User: The target is the FlgN protein from Planctomycetia.

Target sequence: MSESANVHSVEAIERFRAALAQFEKRMQGALDTLTAELQRANNWLEQDCPHFWKEQEKLAADAVHQAKLDVERCLILAVTDERPACREERAALAVAKNRLTYCHDKKGLVKHWRGVMNHEMFEYSGRIGHLQRILETELPAARAKLQLIVRRVEGYQIERPPDYQEAVPGATRIARDSESSGAAPSPES

Starting binder: MIDEFEKIKKDFFNKKAERFVKLIEEEVKRLKKFIQAIKKDNDDDDDPFKFDFSSVEAILKAVI

In silico complex, binder last:
């Protein structure tokens, strides 16, 4: 293999090592993004949603209580000539009861989705664990093998007896020292 | 030596890159479907998250 062919071979190997590192980084970024989004959904279901609907249920229960008092107060006024129908008060009570039922139903849905989310997090972790091991072991191992190949190619160039036409003698071995040492390969690792 | 490099390159493309990308695409699809199901049942509430599938998809497109 000529010196020019060896340089091109080393360059090709180093480009592929860089491509592997970039692939690893990009895939790790994709996994981190997926995990972060799933964790954000989990935090919302475990903390924000239960807290919100617990407060809404409390407010709705208070509204039902107040609406019941308003109906009762209106019915007390029935001591007058005609017993009032209390239509506005009864309608407000119905609205308040419907809101309370809605809050109860939402609390139930949140509990359901919390259970489903816990299962999905467990399953997700198992599937992603396999991919994470590939990124952490197999790809770094491949990059390490490529580095060893580069070192062997560069070591072969250094240790190989000179087959090339040498410079005209008139220079000592100093000219060979300058030429032979010019390709220092190791800094890229 | 070059034969060893070509083997490593073939093993990567044949055994790992396409499989890895496909598995990530499947996880994106699962997550999208799951988030959509949650949002459907809670569509009257504040959406607690902006799901950024575009970042993952851009990364997947750039891998190959």

Expert: Every structure and outcome here reflects a computed view of the interface, not a laboratory measurement.

User: Can a mutant with Glu4Tyr and Arg30Thr out-bind the starting binder?

Expert: No, it is predicted to fall far short. Binder Glu4 lies against target Ile149 and forms a salt bridge with Arg152, whereas uncharged Tyr4 finds no stable partner. Thr30 removes a positive charge beside target Arg127 but gives up most of that contact. Either change could be responsible, and the starting binder remains the baseline.

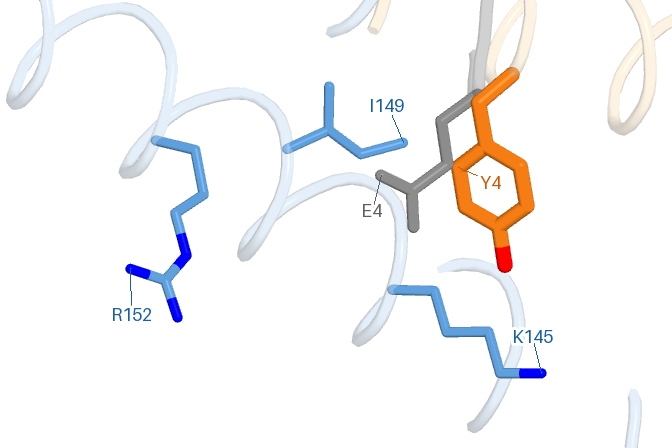
Glu4Tyr is shown with the old side chain in gray, the new one in orange, and target Lys145, Ile149 and Arg152 in blue. Dashes in these pictures mark polar contacts in a single prediction; the text follows the consensus of the predictions, so the two can differ.

User: Would you keep or drop a mutant with Phe5Leu, Ala37Gly and Asp45Ser?

Expert: Either way; predicted binding hardly shifts, so the baseline stays. In the binder's first helix, Leu5 still meets target Ala12, Ile13 and Phe16 but no longer reaches Leu146. Gly37 loses most of alanine's contact with target Trp113, and Ser45, in the loop, only grazes target Trp44.

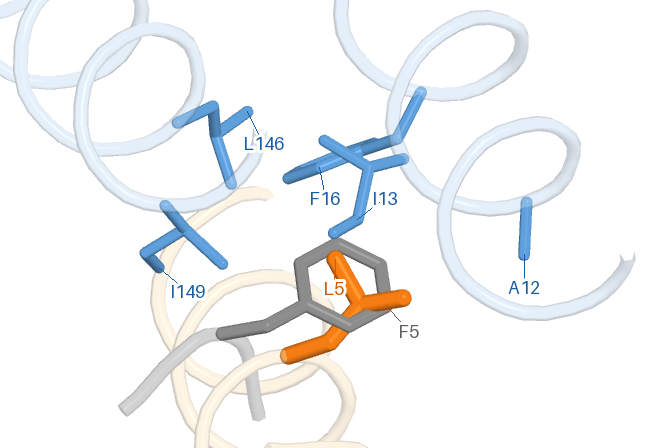
Phe5Leu is shown with target Ala12, Ile13, Phe16, Leu146 and Ile149.

User: Phe34Glu with Lys50Ile would impair recognition of the target. True?

Expert: True, predicted recognition is severely impaired, and both are dropped. Binder Phe34 normally nestles among target Trp113, Val116, Met117 and Glu120, while Lys50 has a backbone hydrogen bond with target Arg40. The mutant cannot be placed reliably, so its contacts are unknown. A carboxylate in that mostly oily site is a plausible cause, though it is not tested alone.

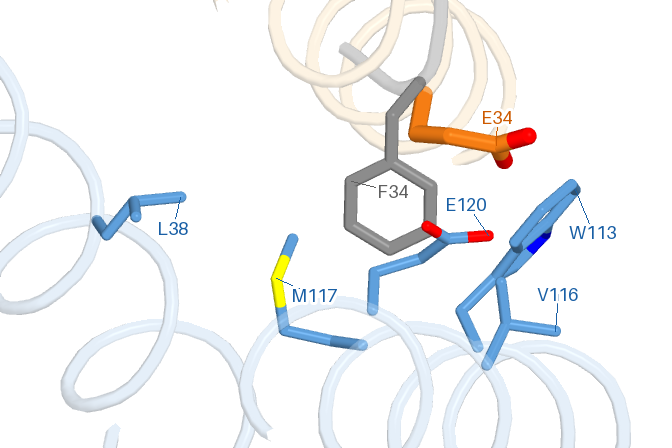
Phe34Glu is shown with target Leu38, Trp113, Val116, Met117 and Glu120.

User: Is binding preserved, improved or reduced following Leu23Glu, Asp45Ile and Ile64Leu?

Expert: Improved, in the prediction, making this the new baseline. Binder Asp45 has no lasting contact, but Ile45 settles against target Trp44, Cys49, Phe52 and Trp53, an aromatic patch that should suit a nonpolar side chain. Glu23 keeps leucine's contact with target Leu131 and adds a hydrogen bond to His130, while position 64 stays off the interface. The gain may be shared.

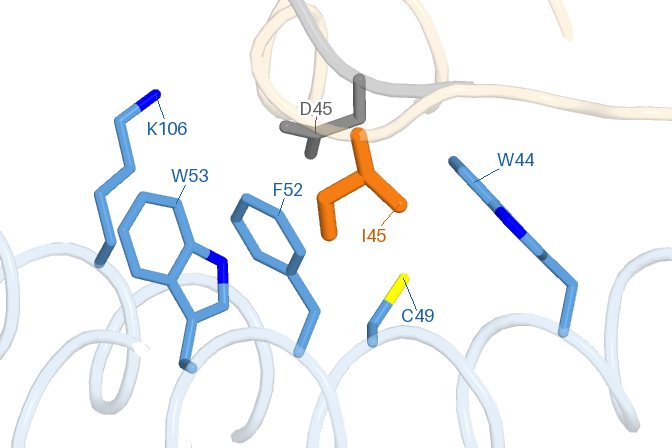
Asp45Ile is shown with target Trp44, Cys49, Phe52, Trp53 and Lys106.

User: True or false: with Asp46Lys and Phe53Leu, the binder no longer binds as well as the baseline.

Expert: False; it is expected to bind better, and both loop changes carry forward. Leu53 touches target Leu34 and Glu37 as phenylalanine does, and Lys46 loses aspartate's faint contact with target Trp44. Binder Asp52 gains a backbone hydrogen bond with target Glu37, but other contacts disappear, leaving no clear explanation.

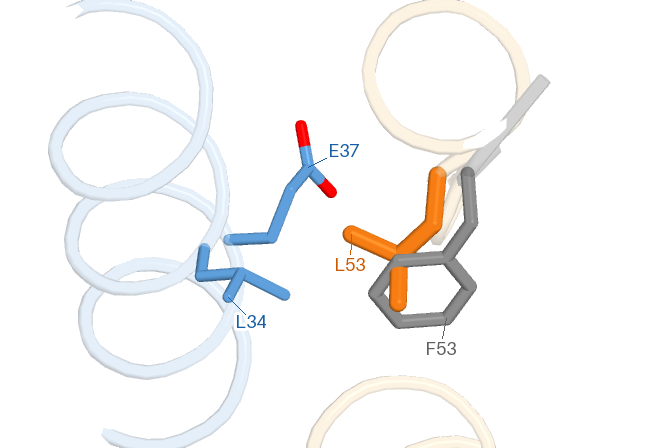
Phe53Leu is shown with target Leu34 and Glu37.

User: Can a mutant with Phe20Tyr, Leu31Arg and Ala37Val out-bind the baseline?

Expert: No, it is predicted to tie, and the baseline stands. In the first helix, Tyr20 gains a hydrogen bond to target Glu138 but loses Met27, Leu131 and Leu135. Arg31 forms a salt bridge with target Glu120 while approaching the like-charged Arg127, and Val37 stays against target Trp113. Gains and costs may cancel.

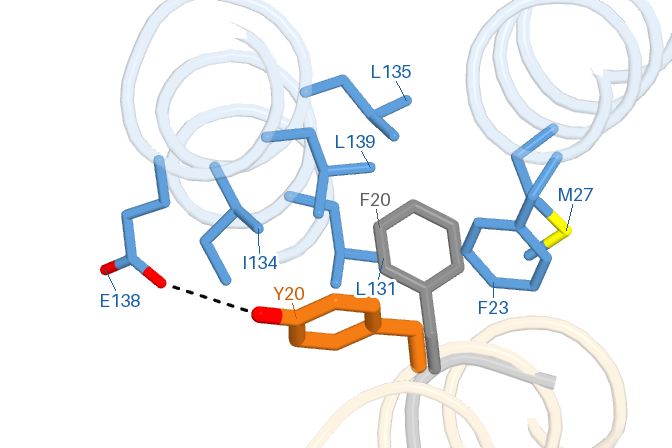
Phe20Tyr is shown with target residues including Phe23, Met27, Ile134 and Glu138.

User: Would you keep or drop Phe20Ile, Ala37Ile and Phe51Asn together?

Expert: Either way; modelled binding is about level, so they are not adopted. Ile20 retains target Phe23, Met27, Leu131 and Ile134, suggesting that an aliphatic side chain can stand in for the ring. Ile37 still meets target Trp113, while Asn51 loosens the loop's contact with target Glu37.

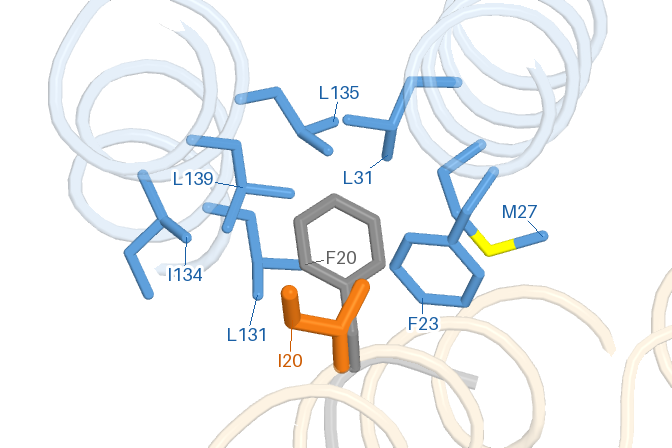
Phe20Ile is shown with target residues including Phe23, Met27, Leu131 and Ile134.

User: Combining Glu23Leu, Asp41Tyr and Asp52Glu would impair recognition. True?

Expert: True, predicted recognition suffers, so the baseline holds. At the end of the first helix, Tyr41 lacks aspartate's hydrogen bond to target Trp113 and its contact with Leu109. Leu23 gives up the hydrogen bond to target His130, while Glu52 preserves the backbone bond with target Glu37. The lost polar contacts may explain the decline.

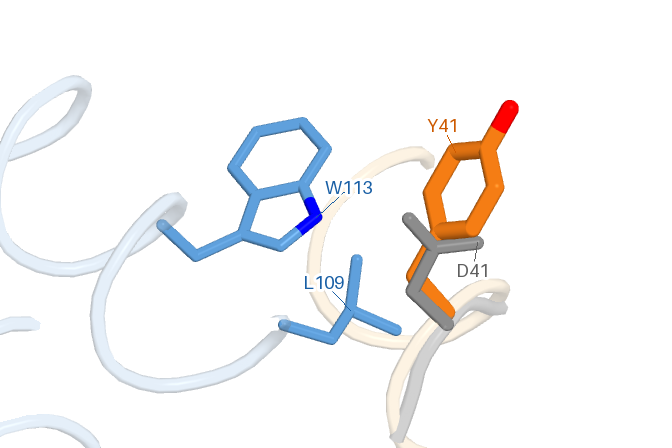
Asp41Tyr is shown with target Leu109 and Trp113.

User: Is binding preserved, improved or reduced following Phe13Lys, Leu31Ser and Phe49Pro?

Expert: Improved, as modelled, and all three join the baseline. Pro49 keeps phenylalanine's contacts with target Ala41 and Trp44. Lys13 lets go of target Phe16, and Ser31 loses target Tyr124 and only skims Leu34 and Leu38. Binder Ile35 newly reaches target Met117, and binder Phe51 reaches target Leu38. Proline may stiffen the loop helpfully, but the contacts do not establish a cause.

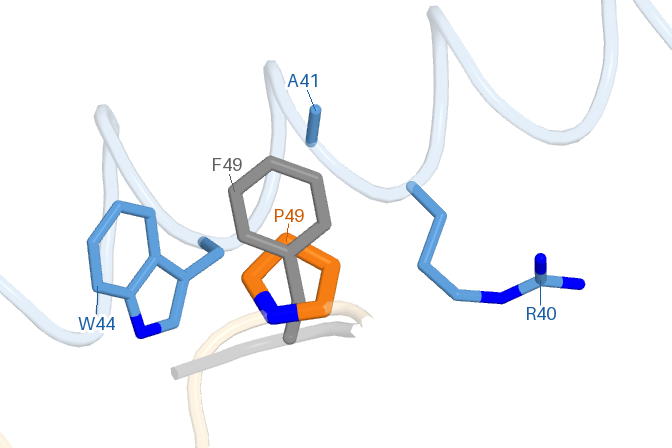
Phe49Pro is shown with target Arg40, Ala41 and Trp44.

User: True or false: with Asp47Val, Asp52Tyr and Val56Tyr, the binder no longer matches the baseline.

Expert: True, it is predicted to bind less well and is set aside. In the second helix, Val56 rests on target Ala30 and Thr33, whereas Tyr56 lies on Leu34 and Glu37. Val47 gains packing against target Trp44 and Tyr52 stays marginal, but binder Pro48 and Pro49 lose target Trp44 and Ala41, respectively. The added bulk may displace the loop.

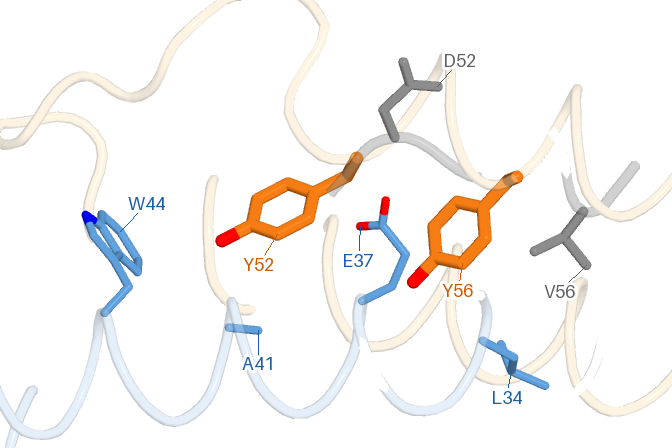
Val56Tyr and Asp52Tyr are shown with target Leu34, Glu37, Ala41 and Trp44, with the old binder overlaid on the new pose.

User: Can a mutant with Glu4Ser, Phe20Leu and Arg30Asp out-bind the baseline?

Expert: No, the prediction is a tie, and nothing carries forward. Leu20 holds target Phe23, Leu131, Ile134 and Leu135 but loses Met27 and Leu31. Ser4 forfeits the salt bridge with target Arg152, and Asp30 has no lasting contact with target Arg127. Losing those contacts therefore seems insufficient to explain the large drop with Glu4Tyr and Arg30Thr.

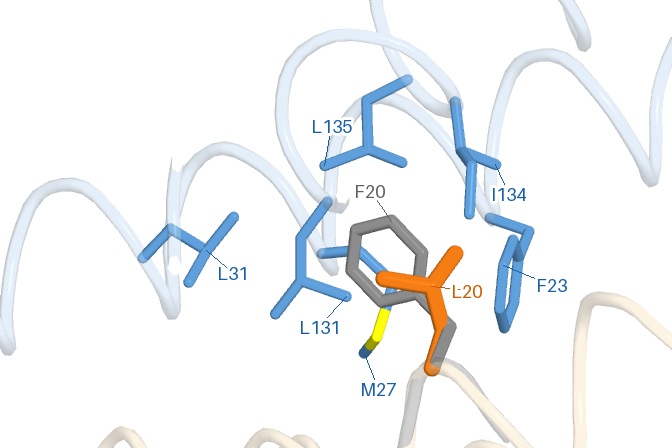
Phe20Leu is shown with target Phe23, Met27, Leu31, Leu131, Ile134 and Leu135.

User: Would you keep or drop Ile24Phe with Val63Glu?

Expert: Either way; computed binding barely moves, so the baseline remains. Binder Ile24 touches target Leu31, and the larger Phe24 also reaches Met27, Ala30, Leu34 and Leu131. Glu63 keeps target Phe23 and Met27 and forms a salt bridge with Arg26. It is unclear why these additions bring no benefit.

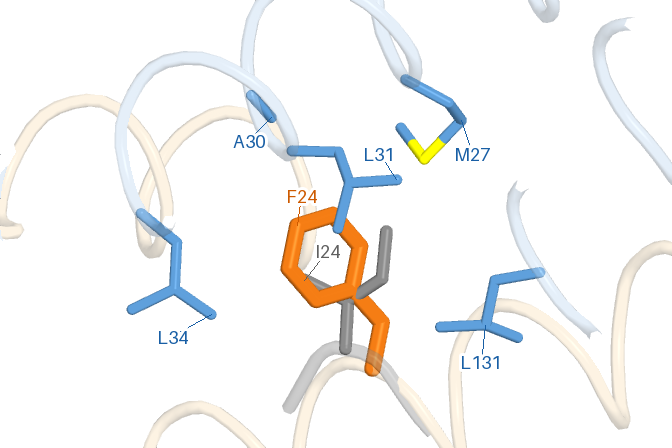
Ile24Phe is shown with target Met27, Ala30, Leu31, Leu34 and Leu131.

User: Together, Ile8Trp, Lys16Asn and Ala62Gln would impair recognition. True?

Expert: Not true; predicted recognition stays steady, as does the baseline. Trp8 keeps target Leu146 and trades Lys145 for Phe16 and Ala142, while binder Phe12 loses target Phe16 and Phe23. Asn16 gives up a salt bridge with target Glu138, and Gln62 gains a hydrogen bond to target Arg26. These exchanges may balance out.

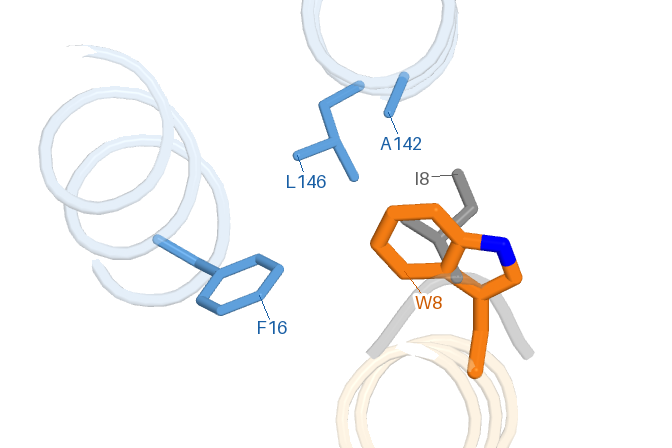
Ile8Trp is shown with target Phe16, Ala142 and Leu146, with the old binder overlaid on the new pose.

User: Is binding preserved, improved or reduced following Glu23Asp, Ile24Asp and Asp47Pro?

Expert: Greatly reduced, in the prediction, so the mutant is dropped. Where binder Ile24 sits against target Leu31, Asp24 only brushes Ala30, Leu31, Leu34 and Leu131. Asp23 keeps target Leu131 and hydrogen-bonds to His130, and position 47 remains peripheral. A charge facing nonpolar residues at position 24 is the likeliest cause, though adjacent aspartates may also weaken the helix.

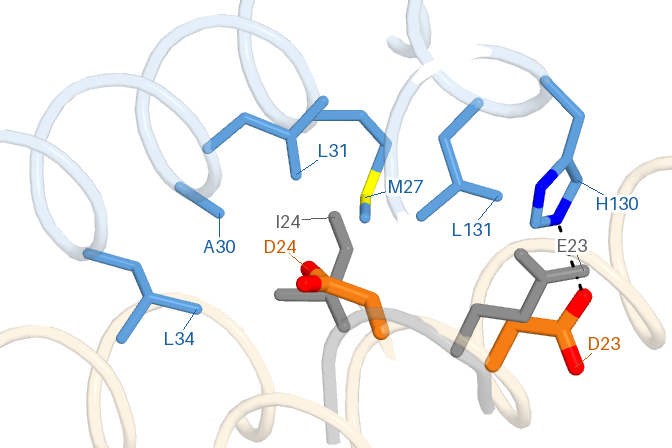
Ile24Asp and Glu23Asp are shown with target Met27, Ala30, Leu31, Leu34, His130 and Leu131.

User: True or false: with Phe20Tyr, Phe51Tyr and Asp52Leu, the binder no longer binds as well as the baseline.

Expert: True, it is expected to bind far less well and is discarded. Tyr20 again hydrogen-bonds to target Glu138, this time losing Met27, Leu31 and Leu131. Tyr51 loses phenylalanine's packing against target Glu37 and Leu38, and Leu52 makes only glancing contact. Since Phe20Tyr also appears in a tie, the loop changes or the combination may be responsible.

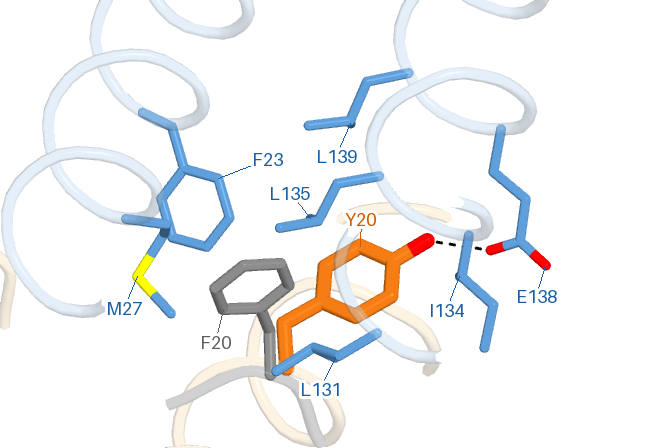
Phe20Tyr is shown with target residues including Phe23, Ile134, Leu135, Glu138 and Leu139.

User: Which design is best overall?

Expert: The one carrying Phe13Lys, Leu23Glu, Leu31Ser, Asp45Ile, Asp46Lys, Phe49Pro, Phe53Leu and Ile64Leu. It is predicted to bind far better than the start, with a confidently modelled interface.

Final binder: MIDEFEKIKKDFKNKKAERFVKEIEEEVKRSKKFIQAIKKDNDDIKDPPKFDLSSVEAILKAVL

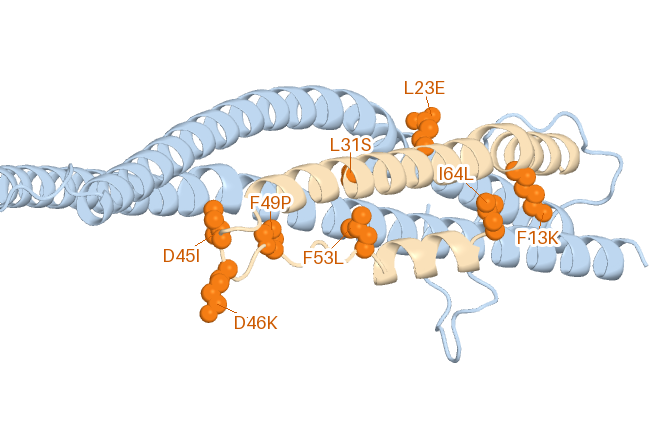
The final complex is shown with the target in pale blue, the binder in pale orange, and side chains that differ from the start as orange spheres.

User: What does this target want from a binder?

Expert: The predictions favor a long helix with a nonpolar face. Binder Phe5 and Phe12 gather around target Phe16, binder Phe20 and Ile24 around target Leu31, and binder Phe34 and Ile38 around target Trp113. Leucine appears tolerated at position 5, leucine or isoleucine at 20, and phenylalanine at 24.

In the loop, they favor nonpolar Ile45 and Pro49 against target Trp44, with Phe51 and Leu53 near target Glu37. The second helix lays compact Val56, Ile59 and Val63 along the target from Thr33 to Phe23. Acidic residues suit sites with polar partners: binder Glu27 with target Arg127, Asp41 with target Trp113, and Asp44 with target Tyr102 and Lys106.

The predictions caution against acidic side chains at binder positions 24 and 34, and against tyrosine at 4, 41, 51 or 56. Every mutant combines changes, so these preferences remain inferences, and extra contacts alone do not ensure better predicted binding.